# Mutating an antibody against a FeoA-like domain

Our target is the ferrous iron transporter FeoA-like domain-containing protein from Verrucomicrobiae. The site is a mostly looped surface, bordered by strands and helices.

Target sequence: MSDHKSLGQLAVGESAILDEMALPEAASMRLQEMGLLPGASIRLVRRAPLGCPMEFEVAGSRLAIRVSDASNIFVQ

Starting antibody Fv: VH: QVQLVQSGAEVKKPGASVKVSCKASGYISTDSEFHWVRQAPGQGLEWMGEIDPDDGKTNYNEKFNTRVTMTRDTSTSTVYMELSSLRSEDTAVYYCVLNNGVSDDPFTLYWGQGTTVTVSS VL: DIQLTQSPSFLSASVGDRVTITCSASTSVDNLEWYQQKPGKAPKLLIYTVDELDSGVPSRFSGSGSGTEFTLTISSLQPEDFATYYCHQASLISSTFGQGTKLEIK

This is the structural model for those sequences.
Amino acid sequence: MSDHKSLGQLAVGESAILDEMALPEAASMRLQEMGLLPGASIRLVRRAPLGCPMEFEVAGSRLAIRVSDASNIFVQ
Amino acid sequence: QVQLVQSGAEVKKPGASVKVSCKASGYISTDSEFHWVRQAPGQGLEWMGEIDPDDGKTNYNEKFNTRVTMTRDTSTSTVYMELSSLRSEDTAVYYCVLNNGVSDDPFTLYWGQGTTVTVSS
Amino acid sequence: DIQLTQSPSFLSASVGDRVTITCSASTSVDNLEWYQQKPGKAPKLLIYTVDELDSGVPSRFSGSGSGTEFTLTISSLQPEDFATYYCHQASLISSTFGQGTKLEIK
Repeated sequence: MSDHKSLGQLAVGESAILDEMALPEAASMRLQEMGLLPGASIRLVRRAPLGCPMEFEVAGSRLAIRVSDASNIFVQ
Repeated sequence: QVQLVQSGAEVKKPGASVKVSCKASGYISTDSEFHWVRQAPGQGLEWMGEIDPDDGKTNYNEKFNTRVTMTRDTSTSTVYMELSSLRSEDTAVYYCVLNNGVSDDPFTLYWGQGTTVTVSS
Repeated sequence: DIQLTQSPSFLSASVGDRVTITCSASTSVDNLEWYQQKPGKAPKLLIYTVDELDSGVPSRFSGSGSGTEFTLTISSLQPEDFATYYCHQASLISSTFGQGTKLEIK
């Protein structure tokens, strides 16, 4: 349980497999529509200056996720 | 292009509070973050915290957590930093900094002009 | 909290010199930035994500490193490069600047 890694903990260039989200339903559904589904491969491409937001690659597209949201999105 | 204009210089006594404003002109992305960074005379830079202008969520440097409050007013595109229980070591220039999200390509940081806060007896 | 220590704190150099500034982190970090600041002005971003030059930054600037050790290099110092340089890291739990390196003309 304390070992459950989040997207917020990925290093630049690291890929992971999406597990679950602990976000409000509306935010979770919006991210799922963008390809963040359980089992999807997601890679941290870069961090914006001062560290936020984080830019990920998933399903062939780029998307930005705030660090606070990424900390509630878990990977296997 | 975004411009950040901060409120004017403040002189305060120890124990008082100061509230610095930072008004943005131009487009602010929904994935943006405002940060506050201060610099004491002759010293380095110190990150104080950040606020998401869209939902108002904050993240503070632990050093300031009990004394700093950051807020925003979405109708005026303005963010605020309030520092309470001022001490002489809080004398500094306070900068607001905008990261306008990854949709700015290349990345662009916008800095306010700085607000000098002087705390003296 | 993650501490960043820059070396040297002060550096004196001549136009045309190759200059190297180091930044050591108290624990491993994966995202390091470099900022330039001139007196009376706000800092300017030079490098993000260890080695990516910001828009408009001259190619004589470069960054490198990993883990706990990072460097900023100026390959041929120009008169406008005399300034104070800061490294910065941001992680999930902290955001920290180094103490700065003042680069002066010899």

Numbering is sequential along each chain. Antibody residues are called heavy or light; all others belong to the target. The structures and outcomes we discuss are computed predictions, and real binding may differ.

At the site's centre, the A48–P53 loop offers hydrophobic side chains and backbone groups for hydrogen bonding. Around it lie R46, R47, R66 and the G8–V12 stretch. Each variant is made from the running best and compared with it, beginning with the starting Fv.

## Heavy D31G and light E33R

Combining heavy D31G with light E33R is far inferior by the score. Heavy D31 only grazes the target, whereas light E33, in CDR-L1, rests against P49 and hydrogen-bonds to the L50 backbone. With both replaced, no reliable complex is predicted. We may suspect the charge reversal, but this pair cannot isolate it.

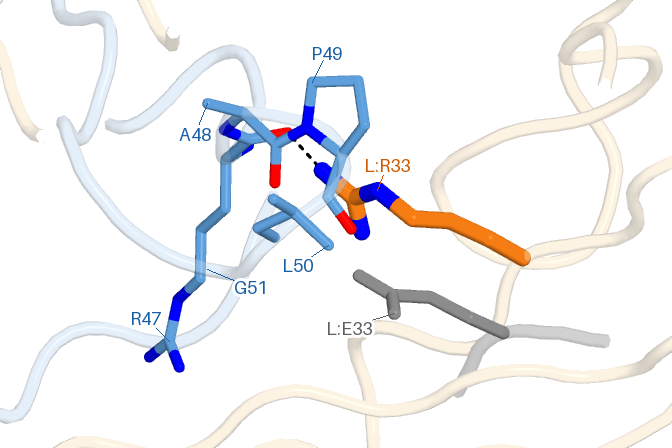
Light E33R beside target R47–G51, with the old side chain gray, the new one orange and target residues blue. Only one of the repeated predictions is pictured each time, with dashes for its possible hydrogen bonds; the discussion ignores those that don't recur across predictions.

## Light S91Y

Light S91Y is superior by the score and becomes the running best. This CDR-L3 serine has no consistent contact, while tyrosine reaches Q9. The larger ring probably covers surface that serine leaves open.

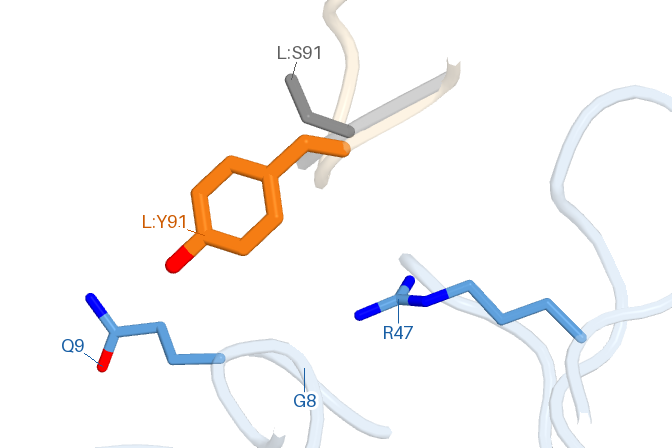
Light S91Y with target G8, Q9 and R47.

## Heavy E33Y

Heavy E33Y leaves the score about level, so we keep glutamate. In CDR-H1, tyrosine preserves the C52 contact and adds P53 and R66. Elsewhere, heavy E50 and K57 gain contacts while heavy D52 and L109 lose some, so the changes may cancel.

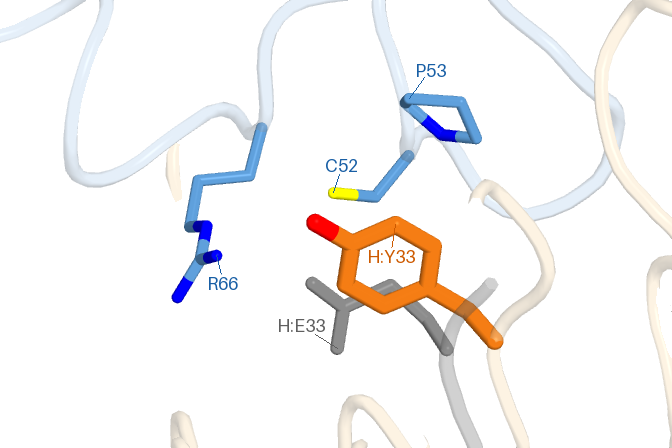
Heavy E33Y with target C52, P53 and R66.

## Heavy E33R and heavy F107Q

The score rates heavy E33R with heavy F107Q inferior. Arginine still touches C52 but brings positive charge close to R66. In CDR-H3, glutamine loses the phenylalanine's broad contact with R46–P49. Repulsion, lost packing or both could be responsible.

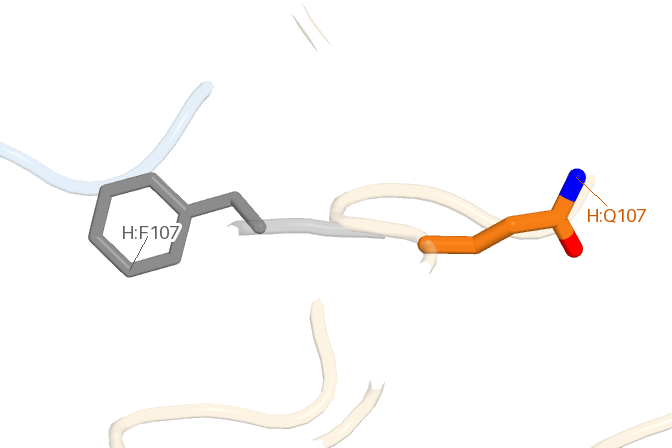
Heavy F107Q, with the old binder laid onto the new pose.

## Heavy F107D and light N31K

Pairing heavy F107D with light N31K also proves inferior. Aspartate trades the ring's packing for a salt bridge to R46, while lysine, like the asparagine before it, lies against R47. The bridge may be poor compensation, though lysine beside an arginine could also contribute.

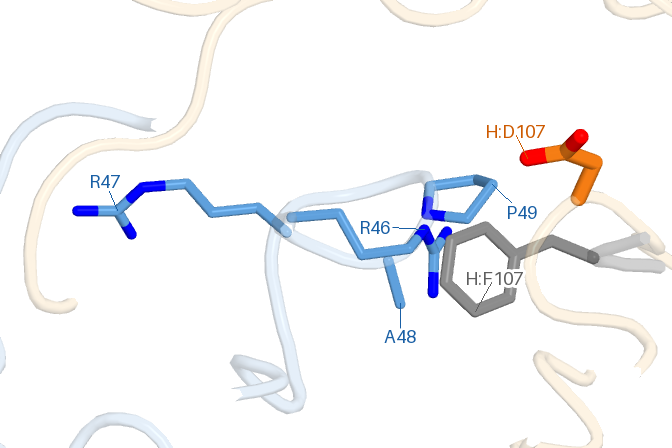
Heavy F107D with target R46, R47, A48 and P49.

## Light L92G

By the score, light L92G is inferior. This CDR-L3 leucine leans on G8 and Q9, whereas glycine merely brushes R47 and V67. Removing the side chain probably costs useful packing and may loosen the loop.

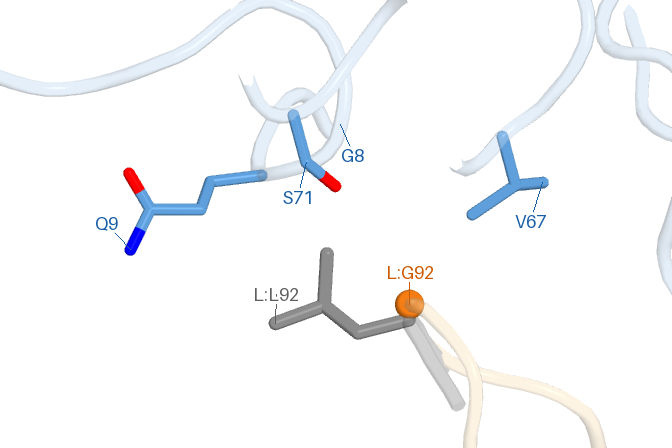
Light L92G with target G8, Q9, V67 and S71.

## Heavy G101N

Heavy G101N makes little difference to the score and is not kept. This CDR-H3 position goes from skimming P53 to skimming A64. Heavy E50 and F107 gain contacts as heavy L109 and light D30 lose some, suggesting an even exchange.

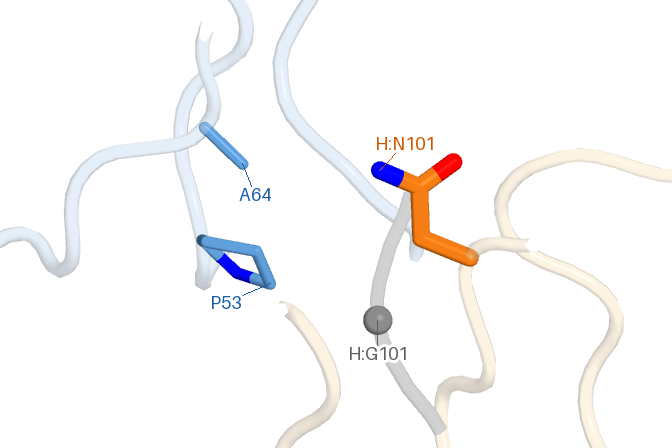
Heavy G101N with target P53 and A64.

## Light Y48F

With light Y48F, the score is essentially unchanged, and tyrosine stays. Either ring at this framework position only grazes R46, so the hydroxyl appears to contribute little.

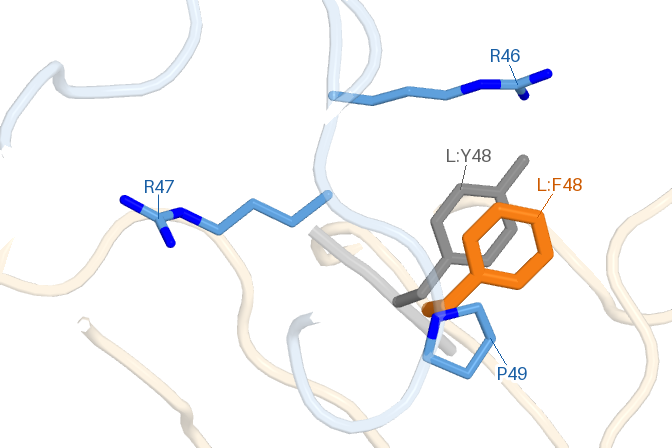
Light Y48F with target R46, R47 and P49.

## Light E33I

Light E33I comes out far inferior, and the complex can no longer be placed with confidence. Isoleucine cannot reproduce glutamate's hydrogen bond to the L50 backbone. Neither can arginine act as that acceptor, so both variants suggest that this loop needs one here.

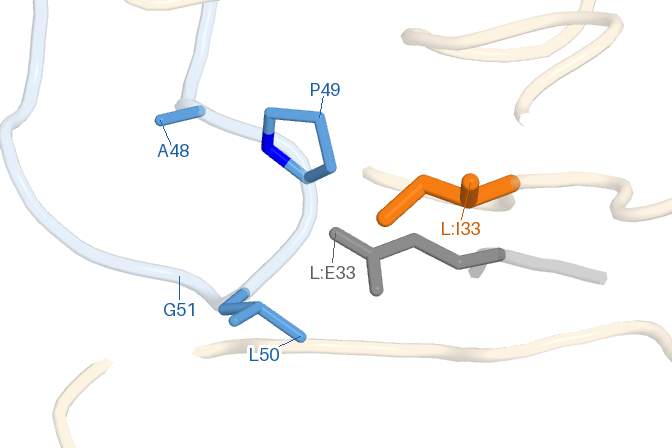
Light E33I with target A48–G51.

## Light A90L

The score judges light A90L inferior. Alanine in CDR-L3 sits just within reach of R47, L50 and G51. Leucine presses against G51 and light Y48 gains P49, but light Y91 loses Q9. The extra bulk may displace its neighbour.

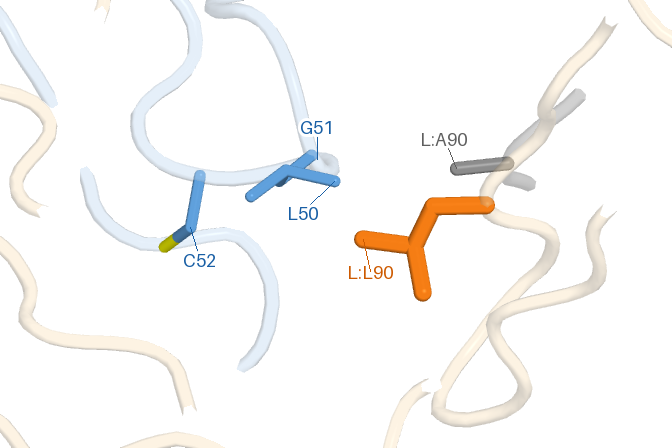
Light A90L with target L50, G51 and C52.

## Heavy D55W and light H88I

Together, heavy D55W and light H88I are far inferior. In CDR-H2, tryptophan gives up the R66 salt bridge and finds no stable partner. In CDR-L3, isoleucine keeps little of histidine's contact with L50. Light T49 and A90 gain contacts, but heavy N99 loses its hydrogen bond to P49 and light Y91 leaves Q9. We cannot divide the blame between the mutations.

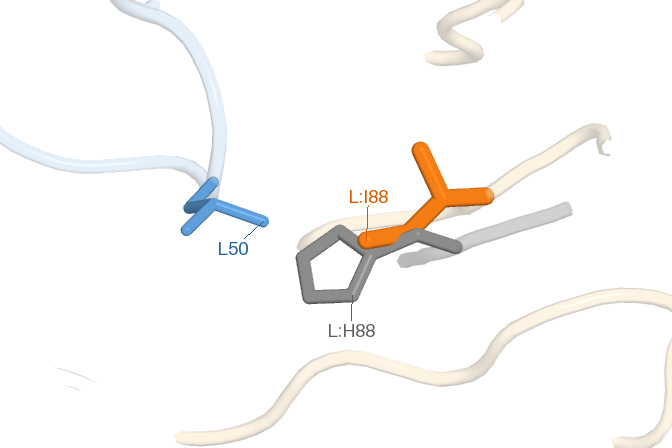
Light H88I with target L50.

## Heavy L109I and light L92T

Heavy L109I plus light L92T gives an inferior result. Isoleucine in CDR-H3 retains L50 but lets go of P49, and threonine loses leucine's contacts with G8 and Q9. Either loss could matter; the latter echoes light L92G.

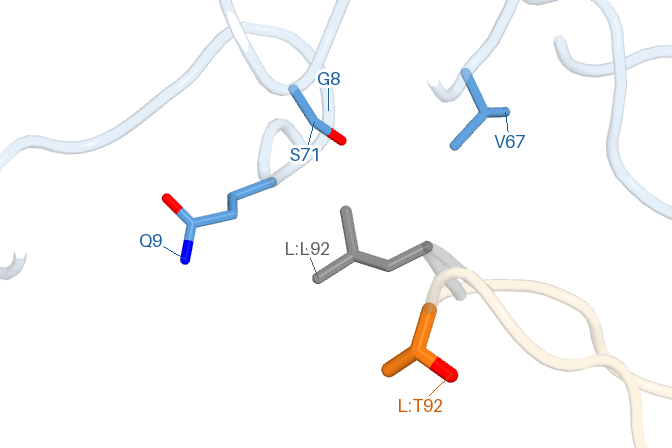
Light L92T with target G8, Q9, V67 and S71.

## Light A90I

Light A90I is far inferior by the score, with no dependable binding arrangement predicted. As with leucine, we can infer that space near L50 and G51 is tight. Isoleucine branches closer to the backbone, which may make it harder still to fit.

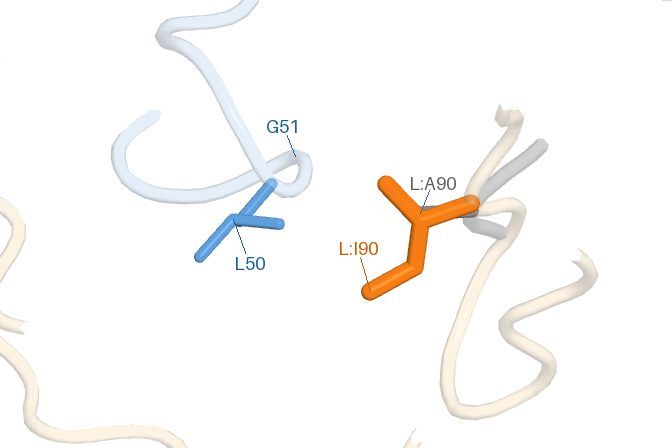
Light A90I with target L50 and G51.

## Light Y91S and light S94P

The combination of light Y91S and light S94P scores as inferior. Restoring serine removes the Q9 contact, and light L92 loses G8, although light Y48 and A90 gain contacts. Light position 94 has no lasting contact either way. This fits the tyrosine's earlier benefit, but proline may also reshape CDR-L3.

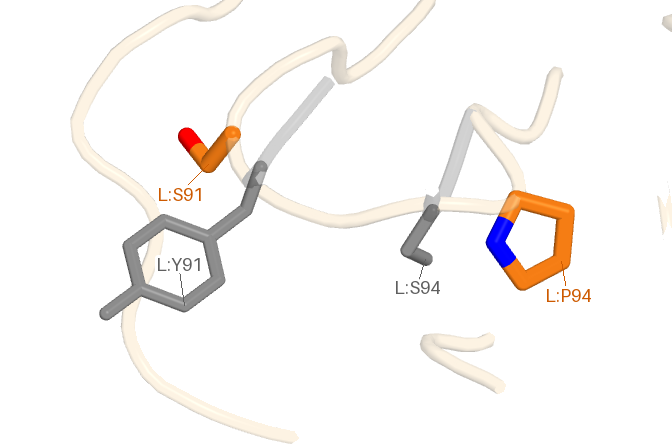
Light Y91S and S94P, with the old binder laid onto the new pose.

## Heavy K57Y

Heavy K57Y earns a superior score and becomes the running best, joining light Y91. The CDR-H2 lysine has no regular partner, whereas tyrosine lies against R66 and S68. An aromatic ring can pack along arginine, and removing a nearby positive charge may help too.

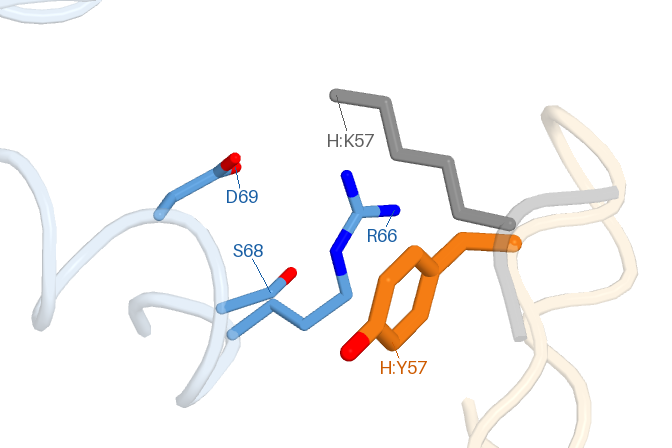
Heavy K57Y with target R66, S68 and D69.

## Heavy D52L

For heavy D52L, the verdict is inferior. Leucine in CDR-H2 still touches R66 but cannot form aspartate's salt bridge. Heavy Y57 also loses R66, and heavy D31 loses A64. The charge pairing probably helps organise this patch.

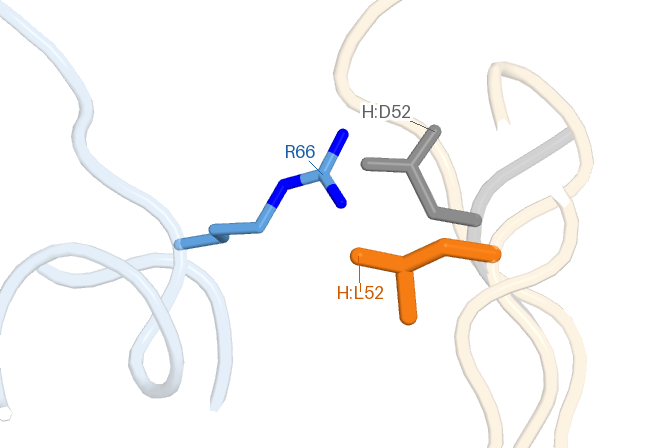
Heavy D52L with target R66.

## Heavy E33Y and light D30N

Heavy E33Y with light D30N is superior by the score, and both are carried forward. Tyrosine again spans C52, P53 and R66, now also hydrogen-bonding to R66. In CDR-L1, aspartate's A11 contact and V12 backbone bond give way to asparagine's bonds with the Q9 and L10 backbone, plausible for an amide that can both donate and accept.

Heavy D104 and D105 engage R46 and light A90 bonds to R47, while heavy N99 loses its P49 bond and heavy V102 leaves A64. Heavy E33Y alone was level, but that was before heavy Y57 arrived, so we cannot credit light D30N alone.

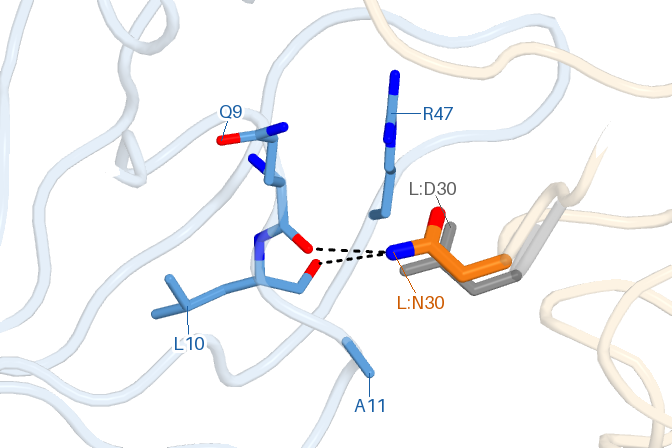
Light D30N with target Q9, L10, A11 and R47, with the old binder laid onto the new pose.

## The resulting design

This last variant is the overall best, far superior to the start by the score, with a confidently predicted interface. It carries heavy E33Y and K57Y, and light D30N and S91Y.

Final sequence: VH: QVQLVQSGAEVKKPGASVKVSCKASGYISTDSYFHWVRQAPGQGLEWMGEIDPDDGYTNYNEKFNTRVTMTRDTSTSTVYMELSSLRSEDTAVYYCVLNNGVSDDPFTLYWGQGTTVTVSS VL: DIQLTQSPSFLSASVGDRVTITCSASTSVNNLEWYQQKPGKAPKLLIYTVDELDSGVPSRFSGSGSGTEFTLTISSLQPEDFATYYCHQAYLISSTFGQGTKLEIK

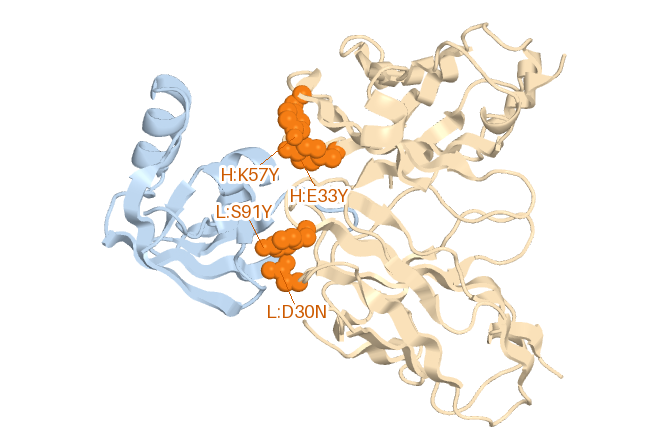
The whole final complex, with the target pale blue, the binder pale orange and side chains that differ from the start as orange spheres.

## What this target wants

At the central loop, the predictions favor enclosing P49 and L50 with heavy H35, V97, F107 and L109 and light L45 and H88, while light E33 and heavy N99 hydrogen-bond to the loop's backbone. Light position 90 does best small. The evidence for the aromatic at heavy 107, and for heavy L109 and light H88, comes from paired mutations.

Around R66, they favor acidic heavy D52 and D55 with tyrosine at heavy 57. At G8–L10, they favor tyrosine at light 91 and leucine at light 92. Heavy Y33 and light N30 are supported as a pair.

The predictions argue against replacing the acceptor at light 33, enlarging light 90, shrinking light 92 or trading an R66 salt bridge for hydrophobic contact. More tentatively, they discourage placing positive charge beside the target's arginines.